# Tuning a minibinder against a mycobacterial phosphotransferase-like protein

The starting design is a 91-residue minibinder that sits on its target through a helix, a loop region and an edge strand. The target is a phosphotransferase-like protein from Mycolicibacterium, possibly just one domain of it.

Target sequence: MTESAAPGRVVLLNGVSSSGKSTIARQLLADFETPWFHMGVDMIGAMRAERQTHDLDGVGLRHVLRRTRAGFHRAVAGMALAGNDIVMDHV

Starting binder: MKILEFTEEELKKKKGLKKIVDVIFEEYKNAEEKEDFVRINPDSFEIDSDGNTAIAKDKDGKEYPLPDITFIDKDGNKFSFFFGIFRIVAD

Backbone model:
């Protein structure tokens, strides 16, 4: 079926990690009738080198976390622009 | 803006998380049925979450506060959970 190219949808879940967001995201993916991605900012943070992050001072850590969050927003937007549907798991 | 409150006990039960999932899913279905998505430019898509607020921007730069669901833990501390339903729109 051919459709006009419309960007994909984003369902944002924003809150502290103890709020059950990842469990909610997994259930939403199971309930949707078409494939959706679960993209979490913590998933992106886990890709960053652990020791070098731990060794940063407060200013350095704040900058790295800010850049990681900004990049995550761009990554979600890029996936959605390509037509993918995203459950966005954010803090 | 609708605020739903759950105790920690309710959240830990499977039915509590299912209730949250059902609320989010119904809001998504309503947005889909009415084509009532918040439309945001990929270059402008940003989530500013500071303290108990979360803000999304649309393609015109307008800011939208997100609806929230509030959780109360066993000690009476409140945690906010925000959700949003968007389309990423180029140009």
């Amino acid at each position: 079926m051919t459709e006009s190219a419309a960007p994909g949808r984003v369902v944002l879940l924003n809150g502290v990690s103890s709020s059950g967001k990842s469990t909610i995201a997994r259930q939403l993916l199971a309930d949707f009738e078409t494939p959706w991605f679960h993209m979490g900012v913590d998933m992106i943070g886990a890709m960053r080198a652990e020791r070098q992050t731990h060794d940063l001072d407060g200013v350095g850590l704040r900058h790295v976390l800010r850049r990681t969050r900004a990049g995550f927003h761009r990554a979600v937007a890029g996936m959605a622009l390509a037509g993918n549907d995203i459950v966005m798991d954010h803090v | 803006m609708k605020i739903l409150e759950f105790t920690e006990e309710e959240l830990k039960k499977k039915k509590g998380l299912k209730k949250i999932v059902d609320v989010i899913f119904e809001e998504y279905k309503n947005a889909e049925e009415k084509e009532d998505f918040v439309r945001i430019n990929p270059d402008s898509f940003e989530i500013d979450s500071d303290g108990n607020t979360a803000i999304a921007k649309d393609k015109d730069g307008k800011e939208y506060p997100l609806p929230d669901i509030t959780f109360i833990d066993k000690d009476g501390n409140k945690f906010s959970f925000f959700f949003g339903i968007f389309r990423i729109v180029a140009d």

All the complexes here are models, and every binding outcome is a prediction drawn from them, not a measurement.

The binder's second helix, through L17, I20, V21, I24 and F25, covers the target helix carrying I24 and L28, while binder Y28 and E32 meet target R9. Binder F82, G84 and F86 pair through their backbones with target N14, L12 and V10. Binder P42, F45, I47 and I88 lie along another target helix, from H73 to L81.

Each design is compared with the parent, the best design so far, and its mutations are dropped unless it replaces that parent. Mutations come in pairs, so their individual effects can only be inferred.

## Around target R9 and the H73–L81 helix

Y28D+P42L is predicted to bind far more weakly, and the model finds no reliable placement for it. Binder Y28 hydrogen-bonds to target R9 and rests against F32 and W36, while binder P42 touches target L81. Aspartate could complement arginine's charge, but it probably cannot replace a ring in that aromatic pocket.

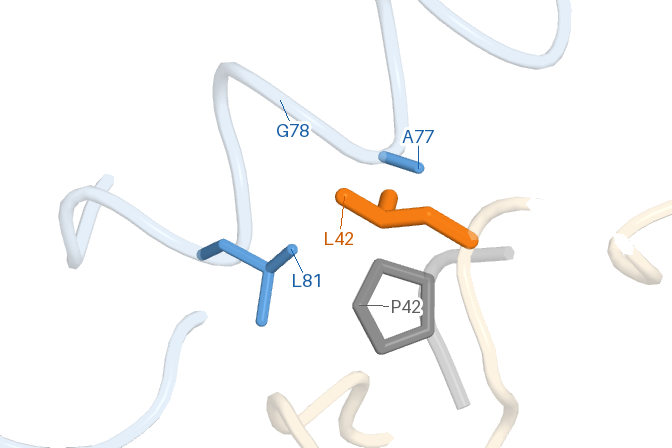
P42L near target A77, G78 and L81, with the old side chain gray, the new one orange and target residues blue. Each close-up shows one of several predicted models, with close polar atoms joined by dashes; the text counts only contacts that most of the models share.

With F37D+I47Q, predicted affinity falls sharply. Binder F37 leans on target R9, but the aspartate finds no lasting partner. Binder I47 nestles among target L12, H73 and H90, whereas glutamine only grazes R69 and H73. The binder repositions, gaining a salt bridge from its D43 to target R74 but losing the Y28 hydrogen bond to target R9. The new salt bridge seems poor compensation for the lost nonpolar contact.

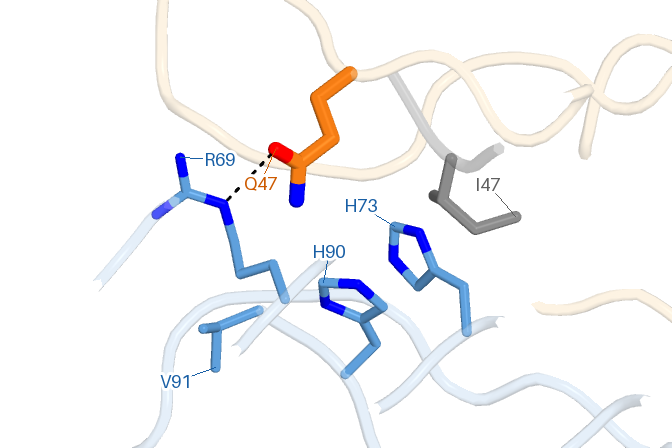
I47Q near target R69, H73, H90 and V91, with the old binder overlaid on the new pose.

P42N+F81I is predicted to bind more tightly and becomes the parent. Binder N42 still touches target L81 but lacks proline's backbone hydrogen bond to R74. On the edge strand, I81 keeps phenylalanine's contact with target K21 and gives up the one with I24. Binder I88 now reaches target L81, while F45 and S49 lose hydrogen bonds. Isoleucine's preference for strands may help, but the contacts do not explain the gain.

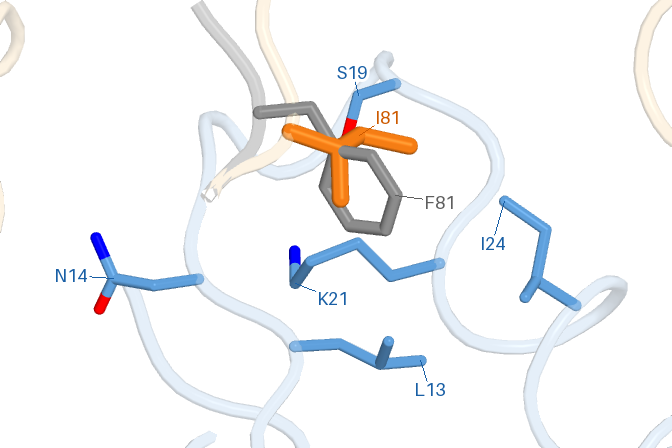
F81I near target L13, N14, S19, K21 and I24.

## The binder helix and edge strand

Predicted affinity is far lower for I24Q+E32Y, which yields no dependable complex. In the parent, binder I24 meets target L28 and binder E32 forms a salt bridge with target R9. The pair puts a polar amide into a hydrophobic contact and removes a complementary charge, and either could be costly.

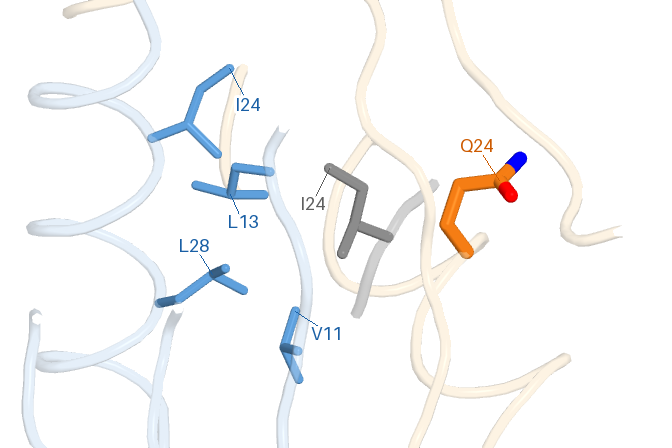
Binder I24Q near target V11, L13, I24 and L28.

F86T+R87L is predicted to be deleterious. Binder F86 pairs with the backbone of target V10 and covers V10 and L12, while threonine merely brushes G8 and R9. Binder R87 hydrogen-bonds to the backbone of target P7 and lies along R9, while leucine meets A77 instead. The binder settles differently and its Y28 leaves target R9. Removing a like-charge pairing apparently does not make up for disturbing the strand.

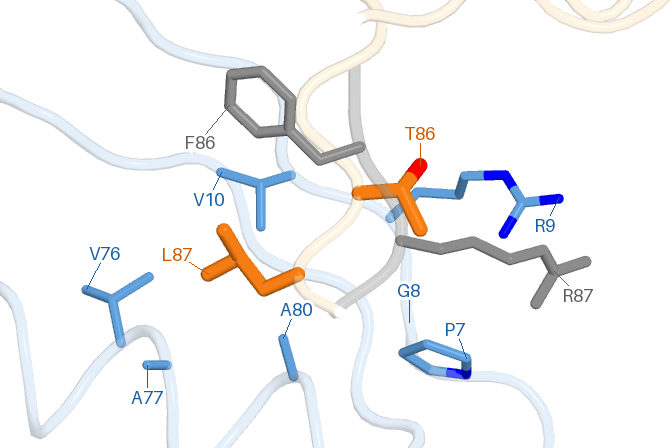
F86T+R87L near target P7, G8, R9, V10 and A77, with the old binder overlaid on the new pose.

For I20E+I88V, predicted affinity drops steeply, and the binding geometry becomes uncertain. Binder I20 rests against target I24, and binder I88 fills the space among target V10, A77, A80 and L81. Glutamate brings charge to a greasy surface, while valine may leave a small gap.

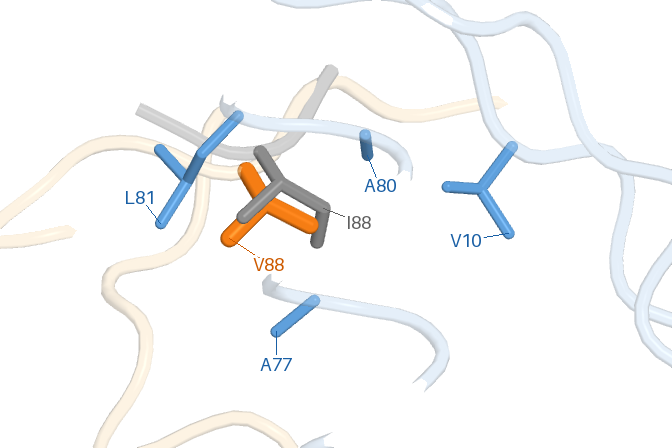
I88V near target V10, A77, A80 and L81.

I20F+R87V is predicted to bind much worse, with no trustworthy arrangement to inspect. Binder position 20 stays hydrophobic, but a ring may fit poorly against target I24. Valine also lacks arginine's reach along target P7 and R9, so either mutation could be responsible.

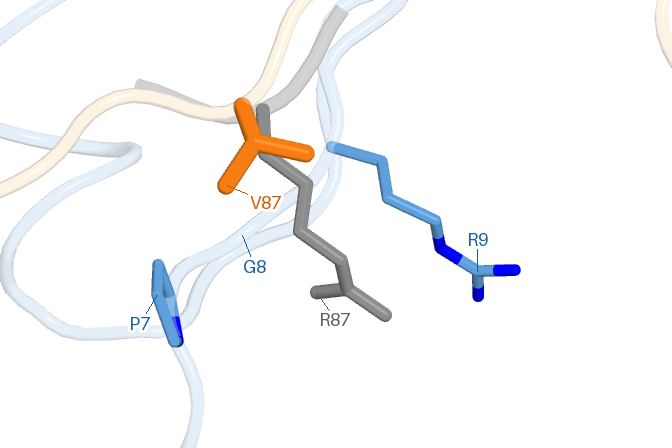
R87V near target P7, G8 and R9.

L66E+I81P lowers predicted affinity greatly and leaves the model unsure where the binder belongs. In the parent, binder L66 touches target L12 and binder I81 touches target K21. Glutamate would place a charge beside leucine, and proline, with its constrained backbone and missing amide hydrogen, probably distorts the edge strand.

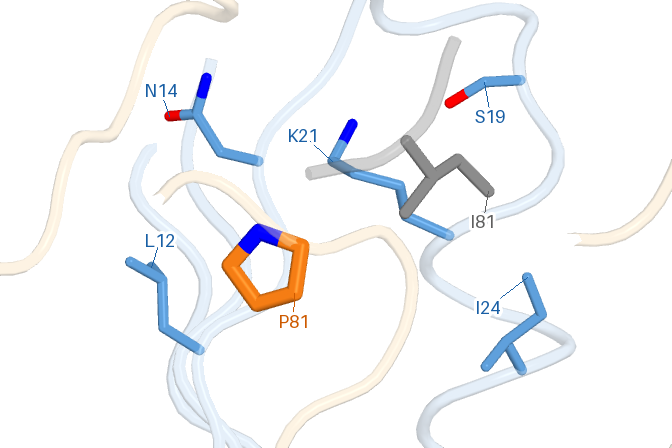
I81P near target L12, N14, S19, K21 and I24, with the variant overlaid on the parent's pose.

## The loop at binder F45 and the strand's flanks

F45W+R87A is predicted to be strongly deleterious and gives no convincing docked structure. Binder F45 sits against target V76 and M88, where tryptophan may be too bulky. Alanine meanwhile removes most of the side chain that binder R87 lays along target R9.

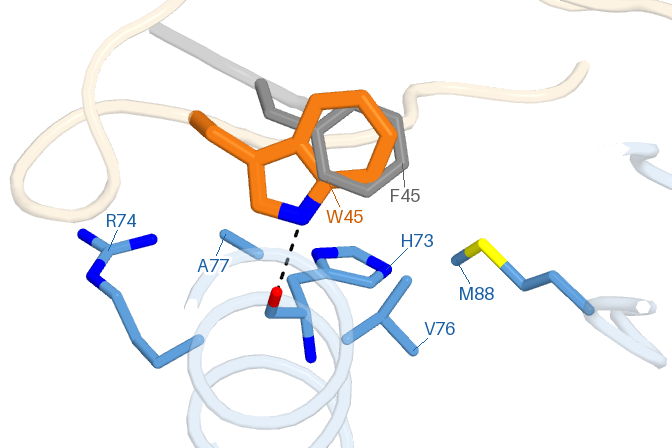
F45W near target H73, R74, V76, A77 and M88.

Predicted affinity falls with F83K+V89A. Binder F83 only skims target L12 and L13, and lysine makes no persistent contact. Binder position 89 stays marginally in touch with target P7 and L81. The neighbors suffer more: binder F82 loses its backbone pairing with target N14, I81 leaves target K21, and I88 leaves target V10. These peripheral side chains may help hold the strand in place.

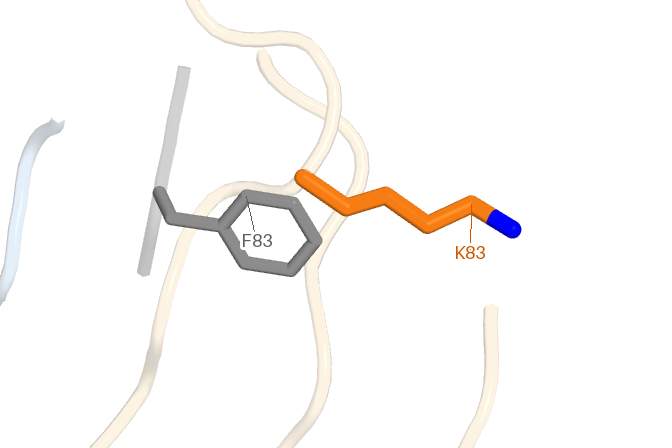
F83K, with the old binder overlaid on the new pose and no target residue close enough to draw.

F45T+A90G is predicted to bind more weakly. Threonine gives up the contacts of binder F45 with target V76 and M88 and just reaches H73. Binder position 90 grazes target L81 before and after. An underfilled pocket is the likelier cause, though glycine may also loosen the chain's end.

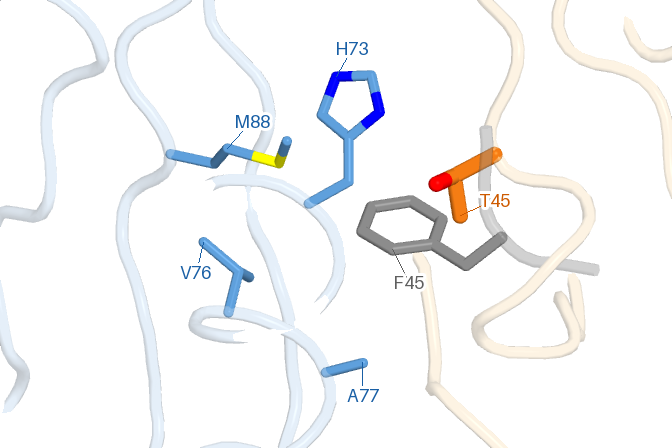
F45T near target H73, V76, A77 and M88.

## Where the helix, loop and strand meet the target

With V21L+G84Y, predicted affinity is much lower. Binder L21 keeps valine's contacts with target Q27 and L28 but loses I24. Binder Y84 preserves the backbone pairing with target L12 and adds side-chain contact there. Binder N42 and F45 regain backbone hydrogen bonds to target R74, while binder I88 loses target V10. Crowding is possible, but these changes do not account for so large a drop.

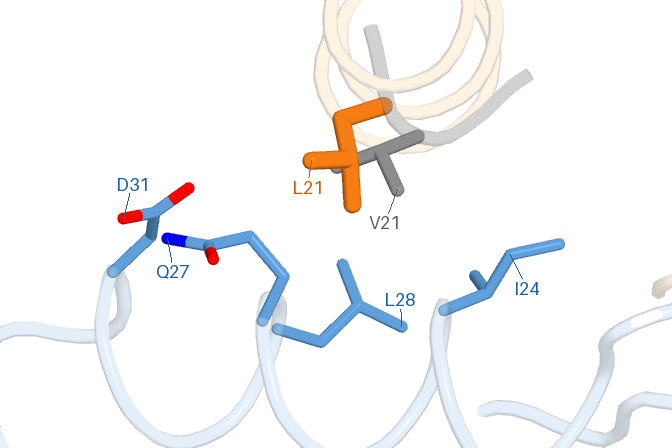
V21L near target I24, Q27, L28 and D31.

F45Y+F82N is predicted to be neutral, so the parent stays. Binder Y45 keeps target M88, trades V76 for H73 and A77, and hydrogen-bonds to the H73 backbone. Binder N82 retains its backbone pairing with target N14 and adds another hydrogen bond to it. Binder I88 loses target L81. The new polar contacts may only repay the cost of stripping water from those groups.

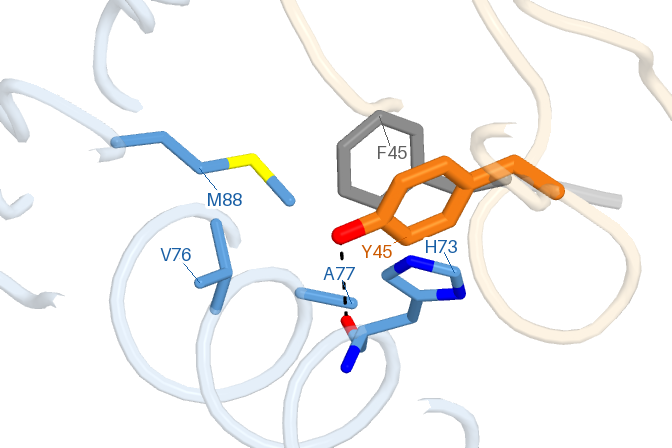
F45Y near target H73, V76, A77 and M88.

Predicted affinity rises with F25L+F83L, and this becomes the parent, still carrying P42N+F81I. Binder L25 meets target L28, D31 and F32 just as phenylalanine does, while binder L83 lightly touches target V11 as well as L12 and L13. Binder Y28 gains target V11 and binder F45 recovers its backbone hydrogen bond to target R74, although binder V21 and I88 lose some contact. Smaller hydrophobic side chains may let the surfaces settle together.

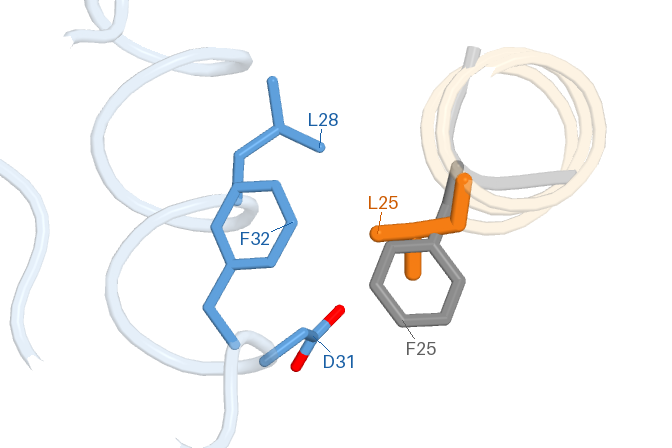
F25L near target L28, D31 and F32.

A54V+V89A is predicted to bind far worse. Binder position 54 touches target N14 with either side chain, and position 89 remains at the fringe of target P7 and L81. Binder F45 loses its backbone hydrogen bond to target R74, which hardly explains a drop this large.

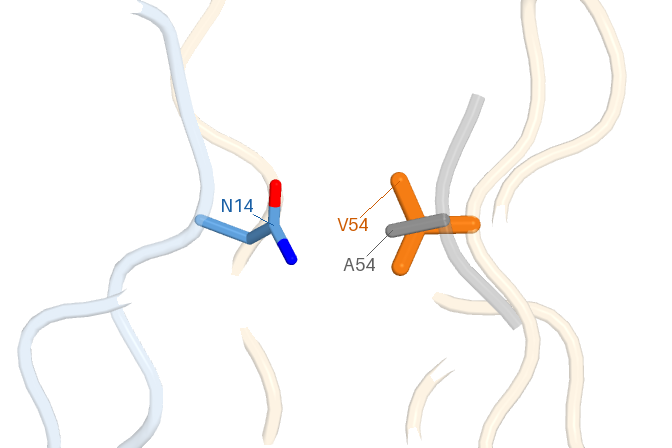
A54V beside target N14.

L25Y+S80D leaves predicted affinity about unchanged and is not kept. Binder Y25 covers the same target L28, D31 and F32, and binder D80, like serine, only skirts target N14 and G15. Binder V21 regains target I24 and L28, and binder I88 pairs with the backbone of target G8, without net benefit. Position 25 seems to accept a ring, so the earlier gain cannot simply be credited to shrinking it.

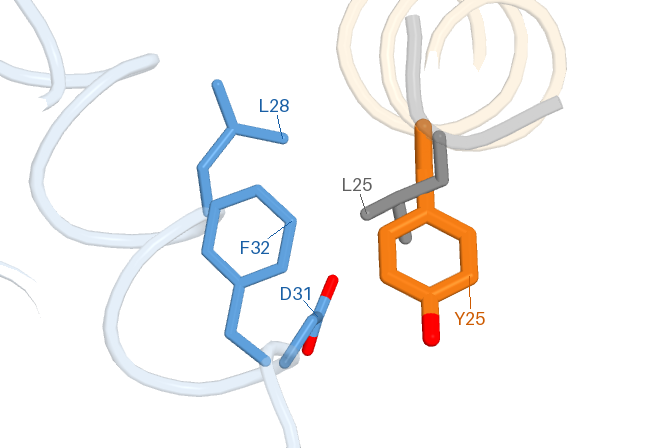
L25Y near target L28, D31 and F32.

For F37Y+A90R, predicted affinity falls substantially. Tyrosine does not sustain the contact between binder F37 and target R9, and binder R90, like alanine, only brushes target L81. The added hydroxyl or positive charge may be unwelcome, but the contacts leave the size of the loss unexplained.

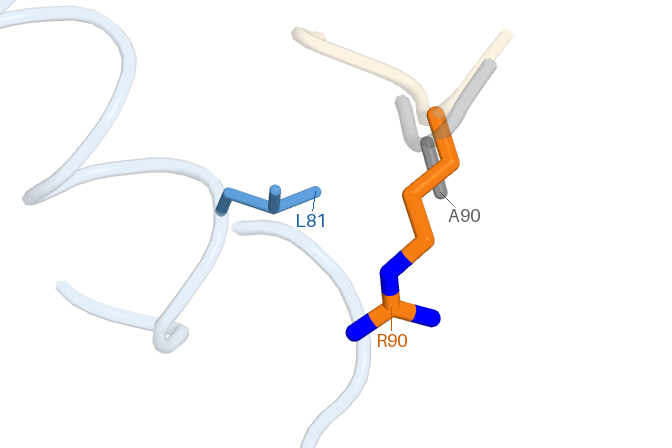
A90R beside target L81.

## What the target wants

The best design overall carries F25L+P42N+F81I+F83L and is predicted to bind far more tightly than the start, with a confidently modeled interface.

Final binder: MKILEFTEEELKKKKGLKKIVDVILEEYKNAEEKEDFVRINNDSFEIDSDGNTAIAKDKDGKEYPLPDITFIDKDGNKFSIFLGIFRIVAD

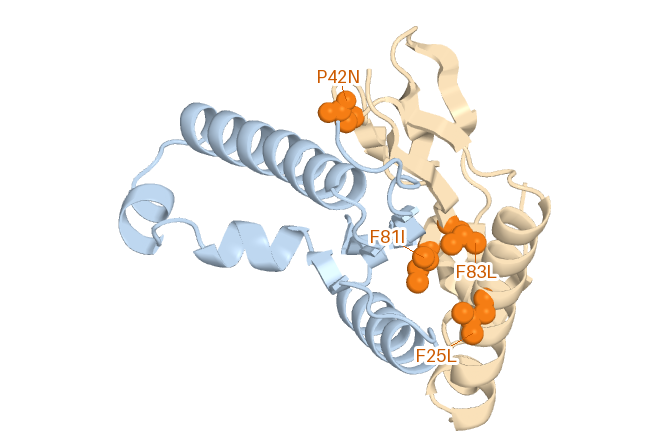
The final complex, with the target pale blue, the binder pale orange and side chains that differ from the start as orange spheres.

The predictions favor a largely hydrophobic interface around a paired strand. Binder positions 82, 84 and 86 supply backbone hydrogen bonds to target N14, L12 and V10. The best design supports them with isoleucine at 81, leucine at 83, phenylalanine at 86 and isoleucine at 88. Binder R87 appears worth keeping despite nearby target R9, since every pair replacing it lowers predicted affinity.

On the binder helix, the models favor aliphatic residues at 20, 21 and 24 facing the target's I24–L28 stretch, leucine or tyrosine at 25, and Y28 against target R9, F32 and W36. Elsewhere on the binder, they favor F37 beside target R9, N42 beside target L81, phenylalanine or tyrosine at 45 near target M88, and I47 against target L12 and H90.

With the caveat that no mutation is tested alone, the predictions argue against charges or amides at the binder's hydrophobic anchors, proline in its edge strand, extra bulk at 54 or 84, and trimming V89. Added hydrogen bonds or salt bridges do not reliably raise predicted affinity here.